# Side-chain changes in a minibinder against TsaE

Target, the tRNA threonylcarbamoyladenosine biosynthesis protein TsaE from the Terrabacteria group: METYQLRNEAETISFGERIGAFLKPNDVIILDGDLGAGKTTLTKGIAKSLGIQRYVKSPTYTIVHEYRDGRIPLFHIDAYRLEEGGADDIGFDEYFDGNGVMVVEWPQYIEEYLPEEYLKIALDLNSDNTQRFLTVEPNGARYEKIEQAIEDEVNGR

Starting binder, 66 residues: SLRALRDRQNEVARAIKRAPAREILRRAREFAEYAAGLTDPEEIRQGLPFLRFLYRRARRRAEEEQ

Modelled complex:
């Protein structure tokens, strides 16, 4: 588990691109962080690395956003709207086995559907919201290798 | 803090993933006690819906067990 400081929006996008370079079909990324912590910006970086031409998050009533014009499909899930139920109607199994990359926000509401292994990215702000921190938390052997590869690249190793 | 709330919610969500209804209910009661101590409006706003989610999940799991 490693923590990185992100000094601006460009660094957040670049970190997302770095993560995206190691992703393969059916990889799962969990985004955990407060509003304004950079989750959308990080996901733009991931999408850019996958070759997605336009990453535009739909209005809040849409639960799953699909982007299929890159080298690997990106399925972005914002589970906040599922706090009142309805997750059974989404067909998450089809997305997790859909040969795309899953990016999941608010995982606590769909944990029942998540695979056992995933890469968690925690985004936090300091107390006055002037500094952003990104923590890479791998769950499973594949994601431990991704974390190590990210760390090696950051340290020039 | 909101980070502490998120960490608590995520821990509970993982713990109840395959838990029987009785365990989900026990954890919901523990979370209710934690939430009763919250004073920050945003923590309360995010914590109460999660508490309702836990009770709903316990009820659904109990129905599945029958």

The site is largely acidic. Binder helix 1 runs past the target's D32, D34 and D124 toward Q108 and E111. Helix 3 lies against the target's W106 and Y109, with E83, E84 and E112 alongside. All structures and binding effects here are computed and would need confirming by experiment. Each variant is compared with the parent sequence, meaning the best design so far.

## R6A/A13L/R14M/R52H

Predicted binding with R6A/A13L/R14M/R52H worsens sharply, and the variant has no reliable pose. In the parent, R6 forms salt bridges with the target's D32, D34 and D124, which alanine cannot do. A13 and R14 rest against target E111, while R52 only grazes E84. Losing R6's charge is a plausible cause, but the other changes could contribute.

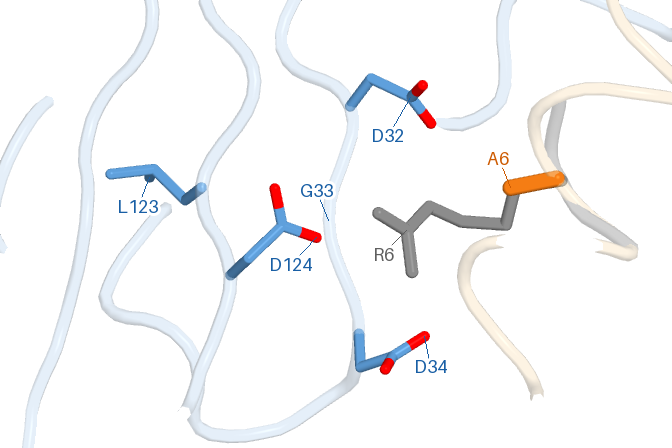
R6A, laid onto the parent's pose, near target D32, D34 and D124, with the old side chain gray, the new one orange and target residues blue. Dashes in these pictures mark polar contacts in a single prediction; only those that persist from model to model count as bonds in the text.

## N10M

The N10M mutation greatly boosts predicted affinity. In helix 1, N10 hydrogen-bonds to target D32, whereas methionine packs against P107, Q108 and E111. Its flexible, nonpolar side chain probably covers this patch well enough to outweigh the lost bond.

Nearby contacts shift too. Binder D7 gains a salt bridge to target K120, although R3 also approaches that like charge, and R14 hydrogen-bonds to Y118. The bridges from binder R6 to D124 and R18 to E116 disappear. N10M joins the parent sequence.

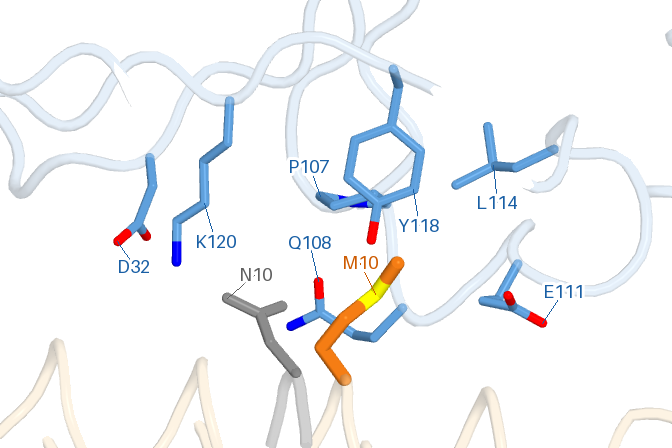
N10M among target D32, P107, Q108 and E111.

## Q46E

Introduced into helix 3, Q46E is a neutral change for modelled binding. Glutamine and glutamate are similar in shape and both lie against target W106, so that contact seems indifferent to the added charge. Binder L2, R6 and R60 lose some contacts at no evident cost. The parent keeps Q46.

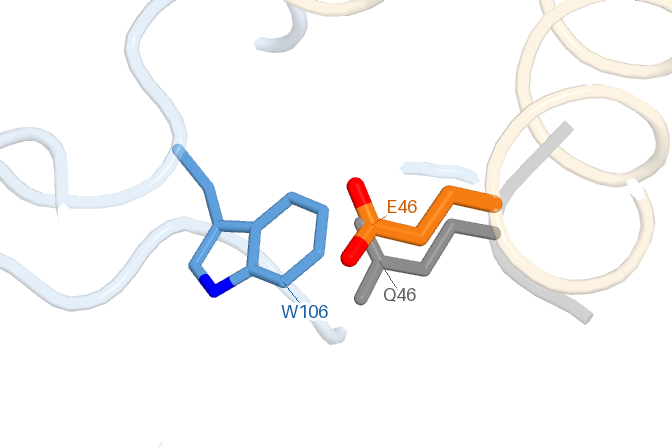
Q46E beside target W106.

## R60K

Relative to the parent sequence, R60K leaves the predicted association about the same. Near the end of helix 3, R60 pairs with the target's D88 and E112, while lysine pairs only with D88. The link to E112 from here appears dispensable. The change is not adopted.

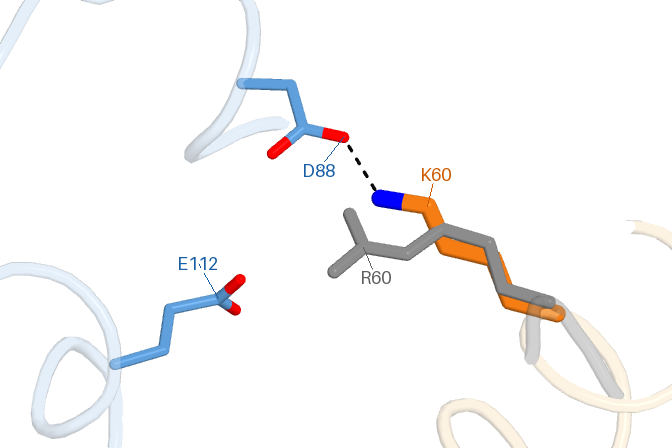
R60K with target D88 and E112.

## M10Y/R56N

Computed binding with M10Y/R56N worsens. Tyrosine hydrogen-bonds to target D32 and still touches P107 and Q108, but gives up methionine's packing on E111. Binder D7 and R14 also lose their links to K120 and Y118.

In helix 3, R56 lies against target E84 and hydrogen-bonds to the backbone of E83 and E84, which the shorter asparagine hardly reaches. Either change could account for the decline, and neither is kept.

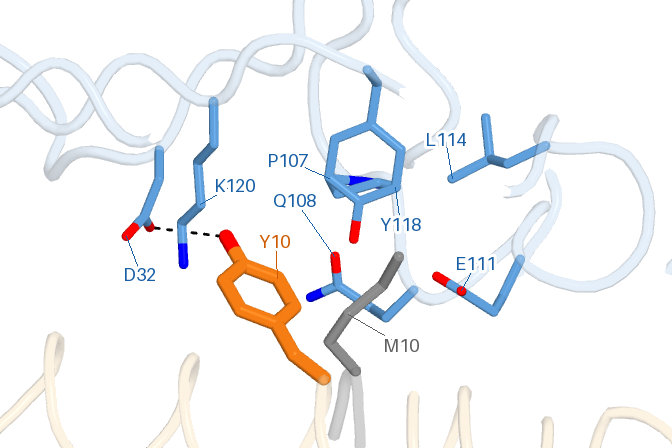
M10Y near target D32, P107, Q108 and E111.

## R3F/R6Y/M10F/F53M

The R3F/R6Y/M10F/F53M combination severely compromises predicted affinity, leaving no dependable pose. The parent's R3 and R6 together pair with the target's D32, D34, D124 and E137, and uncharged rings cannot replace those salt bridges. The variant also replaces both M10 and the F53 ring that rests on target Y109, so the blame cannot be assigned.

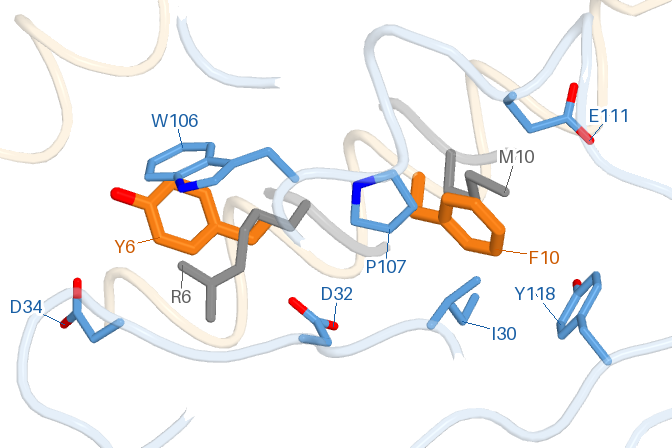
M10F and R6Y near target D32, D34, W106, P107 and E111.

## R57E

Introduced alone, R57E is a major setback for predicted binding, and no convincing complex emerges. R57 in helix 3 forms a salt bridge with target E112. Glutamate would remove that attraction and set two negative charges face to face, which likely explains the result. A charge reversal does not tell us whether an uncharged residue would be tolerated. R57 stays.

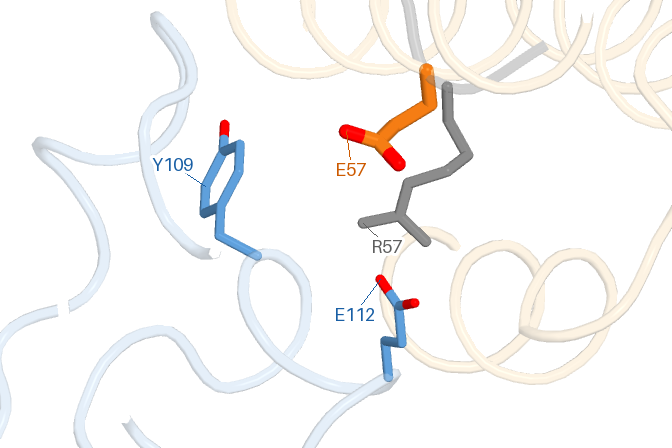
R57E with target Y109 and E112.

## K17R/Q46E

Relative to the parent sequence, K17R/Q46E strengthens the modelled association. At the end of helix 1, K17 pairs with target E111, packs against E112 and hydrogen-bonds to the L114 backbone. Arginine keeps all of that, adding a bond to the E111 backbone and a salt bridge to E116. Its broad guanidinium group can serve several acceptors at once.

E46 still rests on target W106. Since Q46E alone is neutral in this same parent, K17R is the likely source of the gain. Both changes are carried forward.

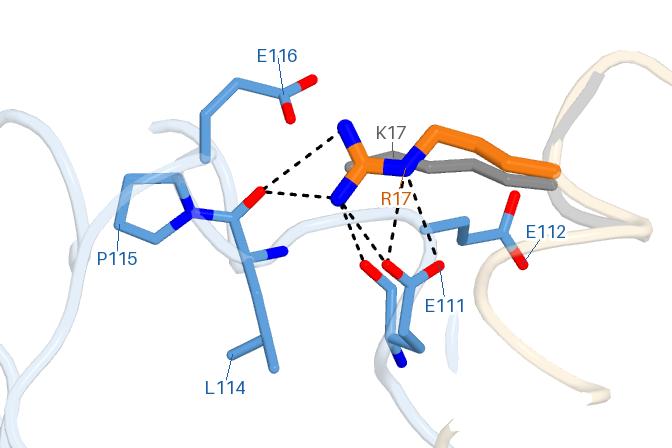
K17R with target E111, E112, L114 and E116.

## P20S/R60K

Predicted binding with P20S/R60K holds. Binder position 20 sits in a loop, with no stable target contact as either proline or serine. K60 again keeps target D88 and lets go of E112. Binder F53 picks up E83 and R56 bonds to the E84 backbone, without a net benefit. The parent is unchanged.

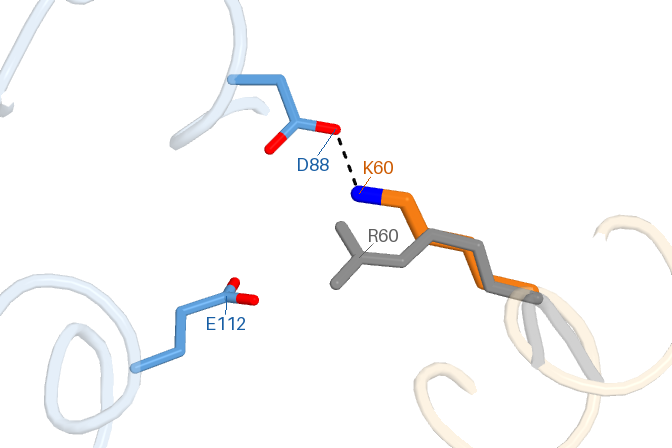
R60K near target D88 and E112.

## V12I

The V12I mutation spares predicted affinity. Although it lies in helix 1, neither residue makes a lasting contact with the target, so the extra methylene has little to act on there. V12 stays.

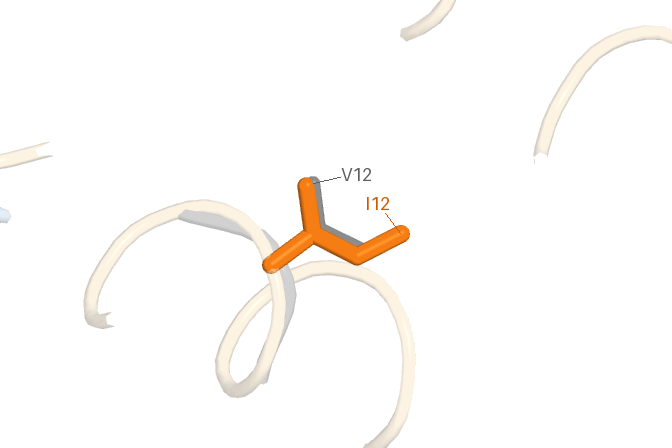
V12I, with no target residue close enough to be drawn.

## R60K in the current parent

Introduced alongside R17 and E46, R60K is a neutral change for computed binding. As before, lysine retains the salt bridge to target D88 but not to E112. Binder E42 and E46 come near the like-charged target D34 with no apparent penalty. The parent keeps R60.

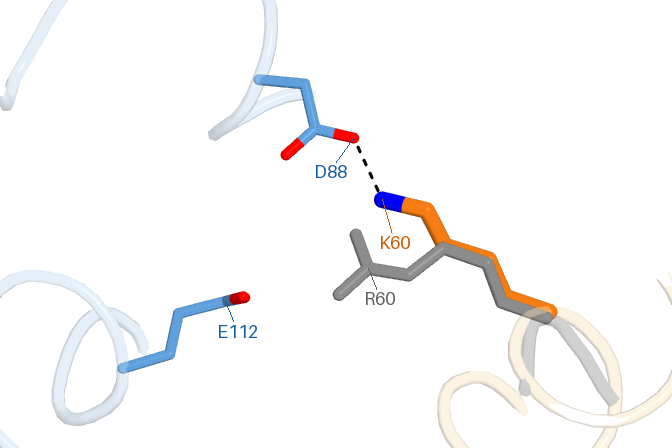
R60K beside target D88 and E112.

## F50S

Relative to the parent sequence, F50S greatly weakens the predicted association. F50 in helix 3 packs against the target's Q108 and Y109 and makes a backbone hydrogen bond with Y109. Serine scarcely touches Y109, and a new contact between binder M10 and target Y118 does not compensate. This single change suggests that the ring's bulky nonpolar surface is central to the interface. F50 stays.

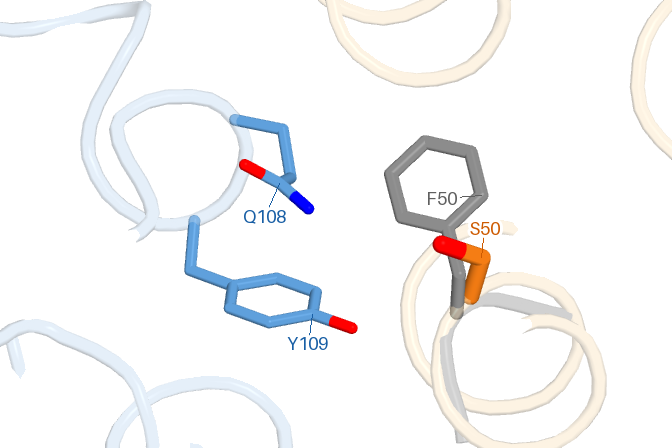
F50S with target Q108 and Y109.

## R3Y/R14Y/F53T/R56N

Modelled binding with R3Y/R14Y/F53T/R56N worsens drastically, and the pose becomes uncertain. The parent's R3 pairs with target D124 and E137, R14 rests on E111, F53 covers Y109, and R56 reaches E83 and E84. Removing this much positive charge and shrinking F53 probably loosens both helices, though no single change is isolated.

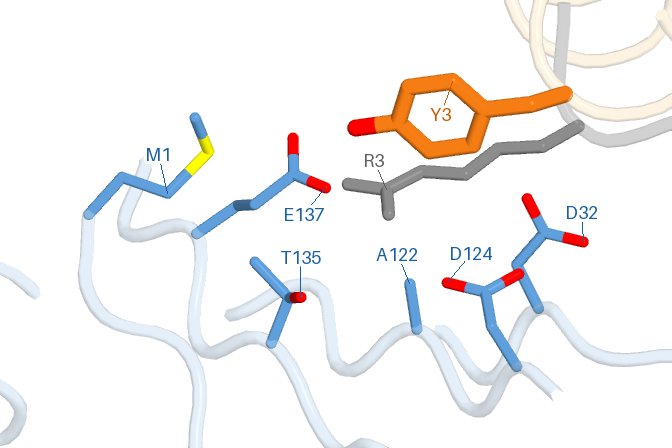
R3Y, laid onto the parent's pose, near target D32, D124 and E137.

## L2M/R6Y/R14K/R56I

The L2M/R6Y/R14K/R56I combination heavily compromises predicted affinity. Y6 packs against the target's D32, G33 and W106, but lacks arginine's salt bridges to D32 and D34. I56 keeps contact with E84 while losing the bond to the E83 backbone.

The other changes look milder: position 2 only brushes target D34 either way, and K14 stays on E111 and bonds to Y118. The lost polar contacts are the likelier explanation, and the variant is set aside.

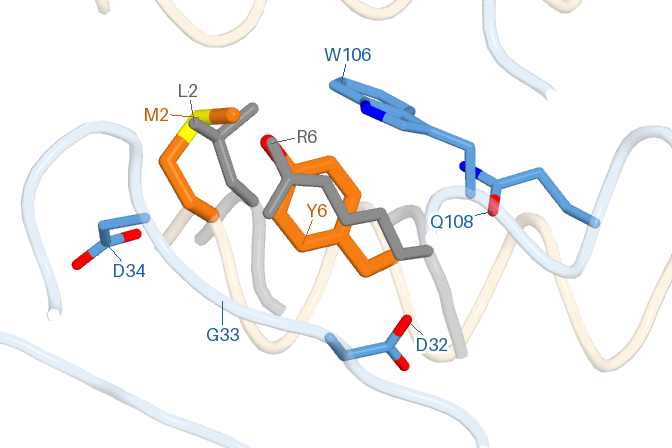
R6Y and L2M near target D32, G33, D34 and W106.

## A32G/D40S/R45E/P49H

Introduced together, A32G/D40S/R45E/P49H are an improvement for predicted binding. Binder positions 32, in helix 2, and 40, in a loop, have no stable target contact before or after. E45 just grazes target Y80.

The clearest difference is at binder position 49. Proline touches only target E83, while histidine packs against Y80, E83 and Y109 and hydrogen-bonds to Y109. A polar ring plausibly suits these tyrosines, and removing proline may relax helix 3. Binder R52 and F53 also settle against E83, R56 gains a salt bridge to it, and R60 loses E112. P49H is a reasonable candidate for the gain, but it is not tested alone. All four changes enter the parent.

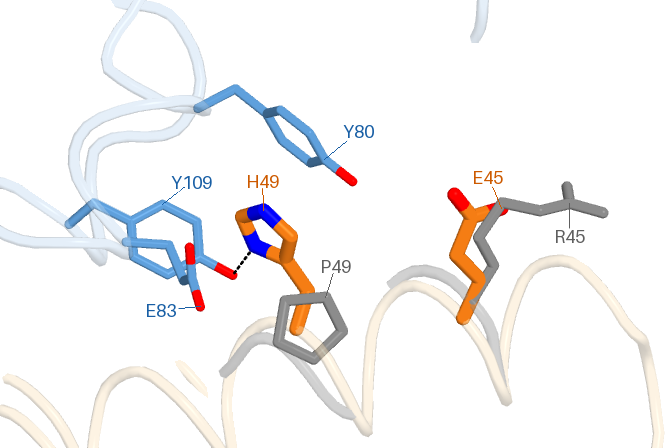
P49H and R45E with target Y80, E83 and Y109.

## R60Q

Relative to the parent sequence, R60Q does not appreciably alter the computed association. R60 has no persistent target contact in this parent, and glutamine only skims D88, so the charge seems expendable. Binder R3 picks up target E137, and R56 trades its E83 salt bridge for a backbone bond. The change is not kept.

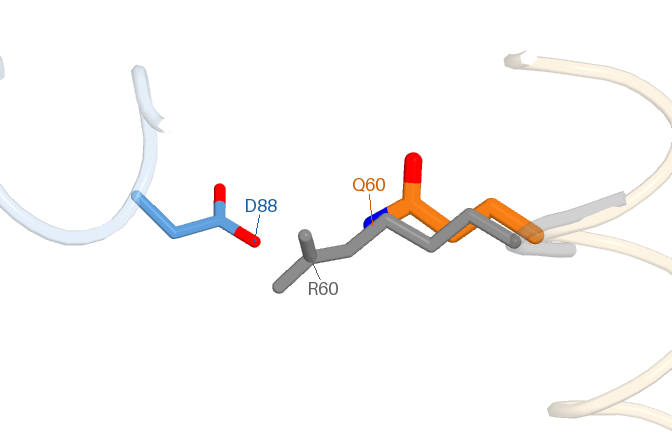
R60Q near target D88.

## R3N/F53L

Predicted binding with R3N/F53L worsens greatly, with no trustworthy pose. R3 lies against target A122 and pairs with D124, and asparagine is both shorter and uncharged. F53 packs against target E83 and Y109, where leucine would offer a smaller, nonaromatic surface. Either loss or both could be responsible.

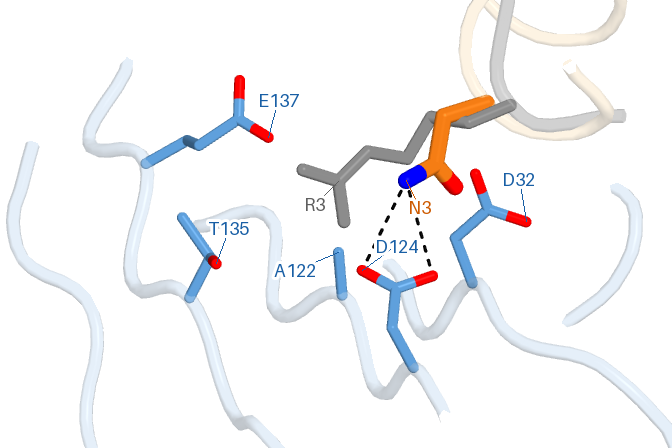
R3N near target D32, A122, D124 and E137.

## E46R/F50L

The E46R/F50L pair strongly compromises predicted affinity. R46 still lies on target W106 and adds a bond to the G33 backbone, but brings its positive charge close to K39. L50 preserves the backbone bond with target Y109 yet loses the packing against Q108 and Y109, and binder Q9 stops packing on Q108.

Small gains at binder L2, R3 and R6 do not rescue it. The lost ring fits the F50S result, although repulsion at position 46 may contribute. Neither change is kept.

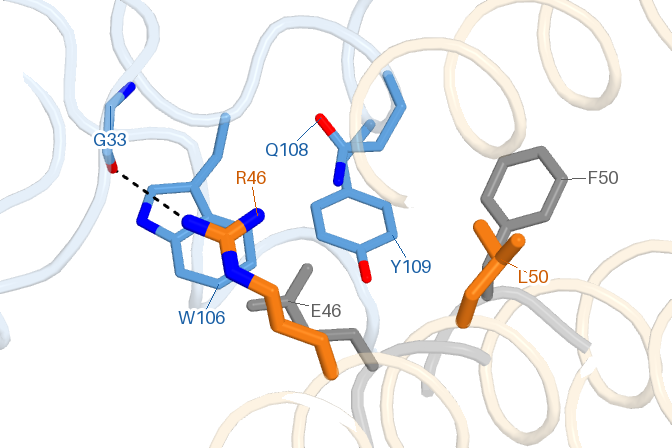
E46R and F50L with target G33, W106, Q108 and Y109.

## The resulting design

The best design overall carries N10M/K17R/A32G/D40S/R45E/Q46E/P49H. It is predicted to bind far better than the start, with a confidently modelled interface.

Final sequence: SLRALRDRQMEVARAIRRAPAREILRRAREFGEYAAGLTSPEEIEEGLHFLRFLYRRARRRAEEEQ

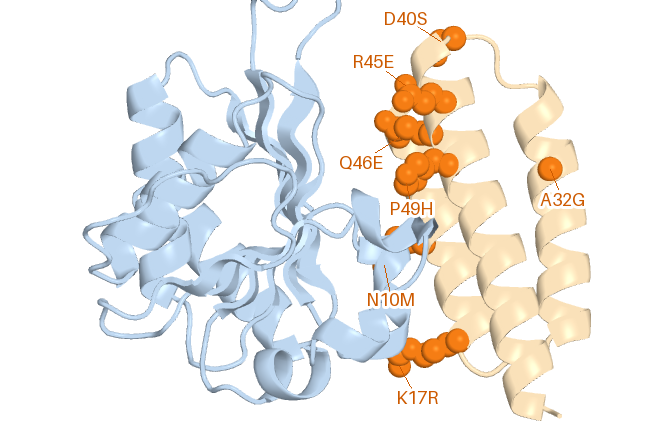
The final complex, with the target pale blue, the binder pale orange and side chains that differ from the start as orange spheres.

## What this target wants from a binder

The predictions favor close packing around the target's P107, Q108 and Y109, flanked by long, positive side chains. Single changes give the firmest evidence: flexible methionine rather than asparagine at binder position 10, phenylalanine rather than serine at 50, and arginine rather than glutamate at 57, facing target E112. Arginine at 17, bonding to the backbone around target E111 and L114, is nearly as well supported.

Combined changes give more tentative support to other binder residues: R3 and R6 against the target's D124, D32 and D34, H49 and F53 against Y109, and R56 beside E83 and E84. Binder positions 12, 20 and 60 tolerate the substitutions tried, and 46 accepts glutamine or glutamate.

The predictions argue against shrinking the helix 3 phenylalanines, trading the helix 1 arginines for uncharged residues, or pointing an acid at target E112. Positive charge also needs a suitable partner: even on this acidic surface, arginine at binder position 46 ends up beside target K39.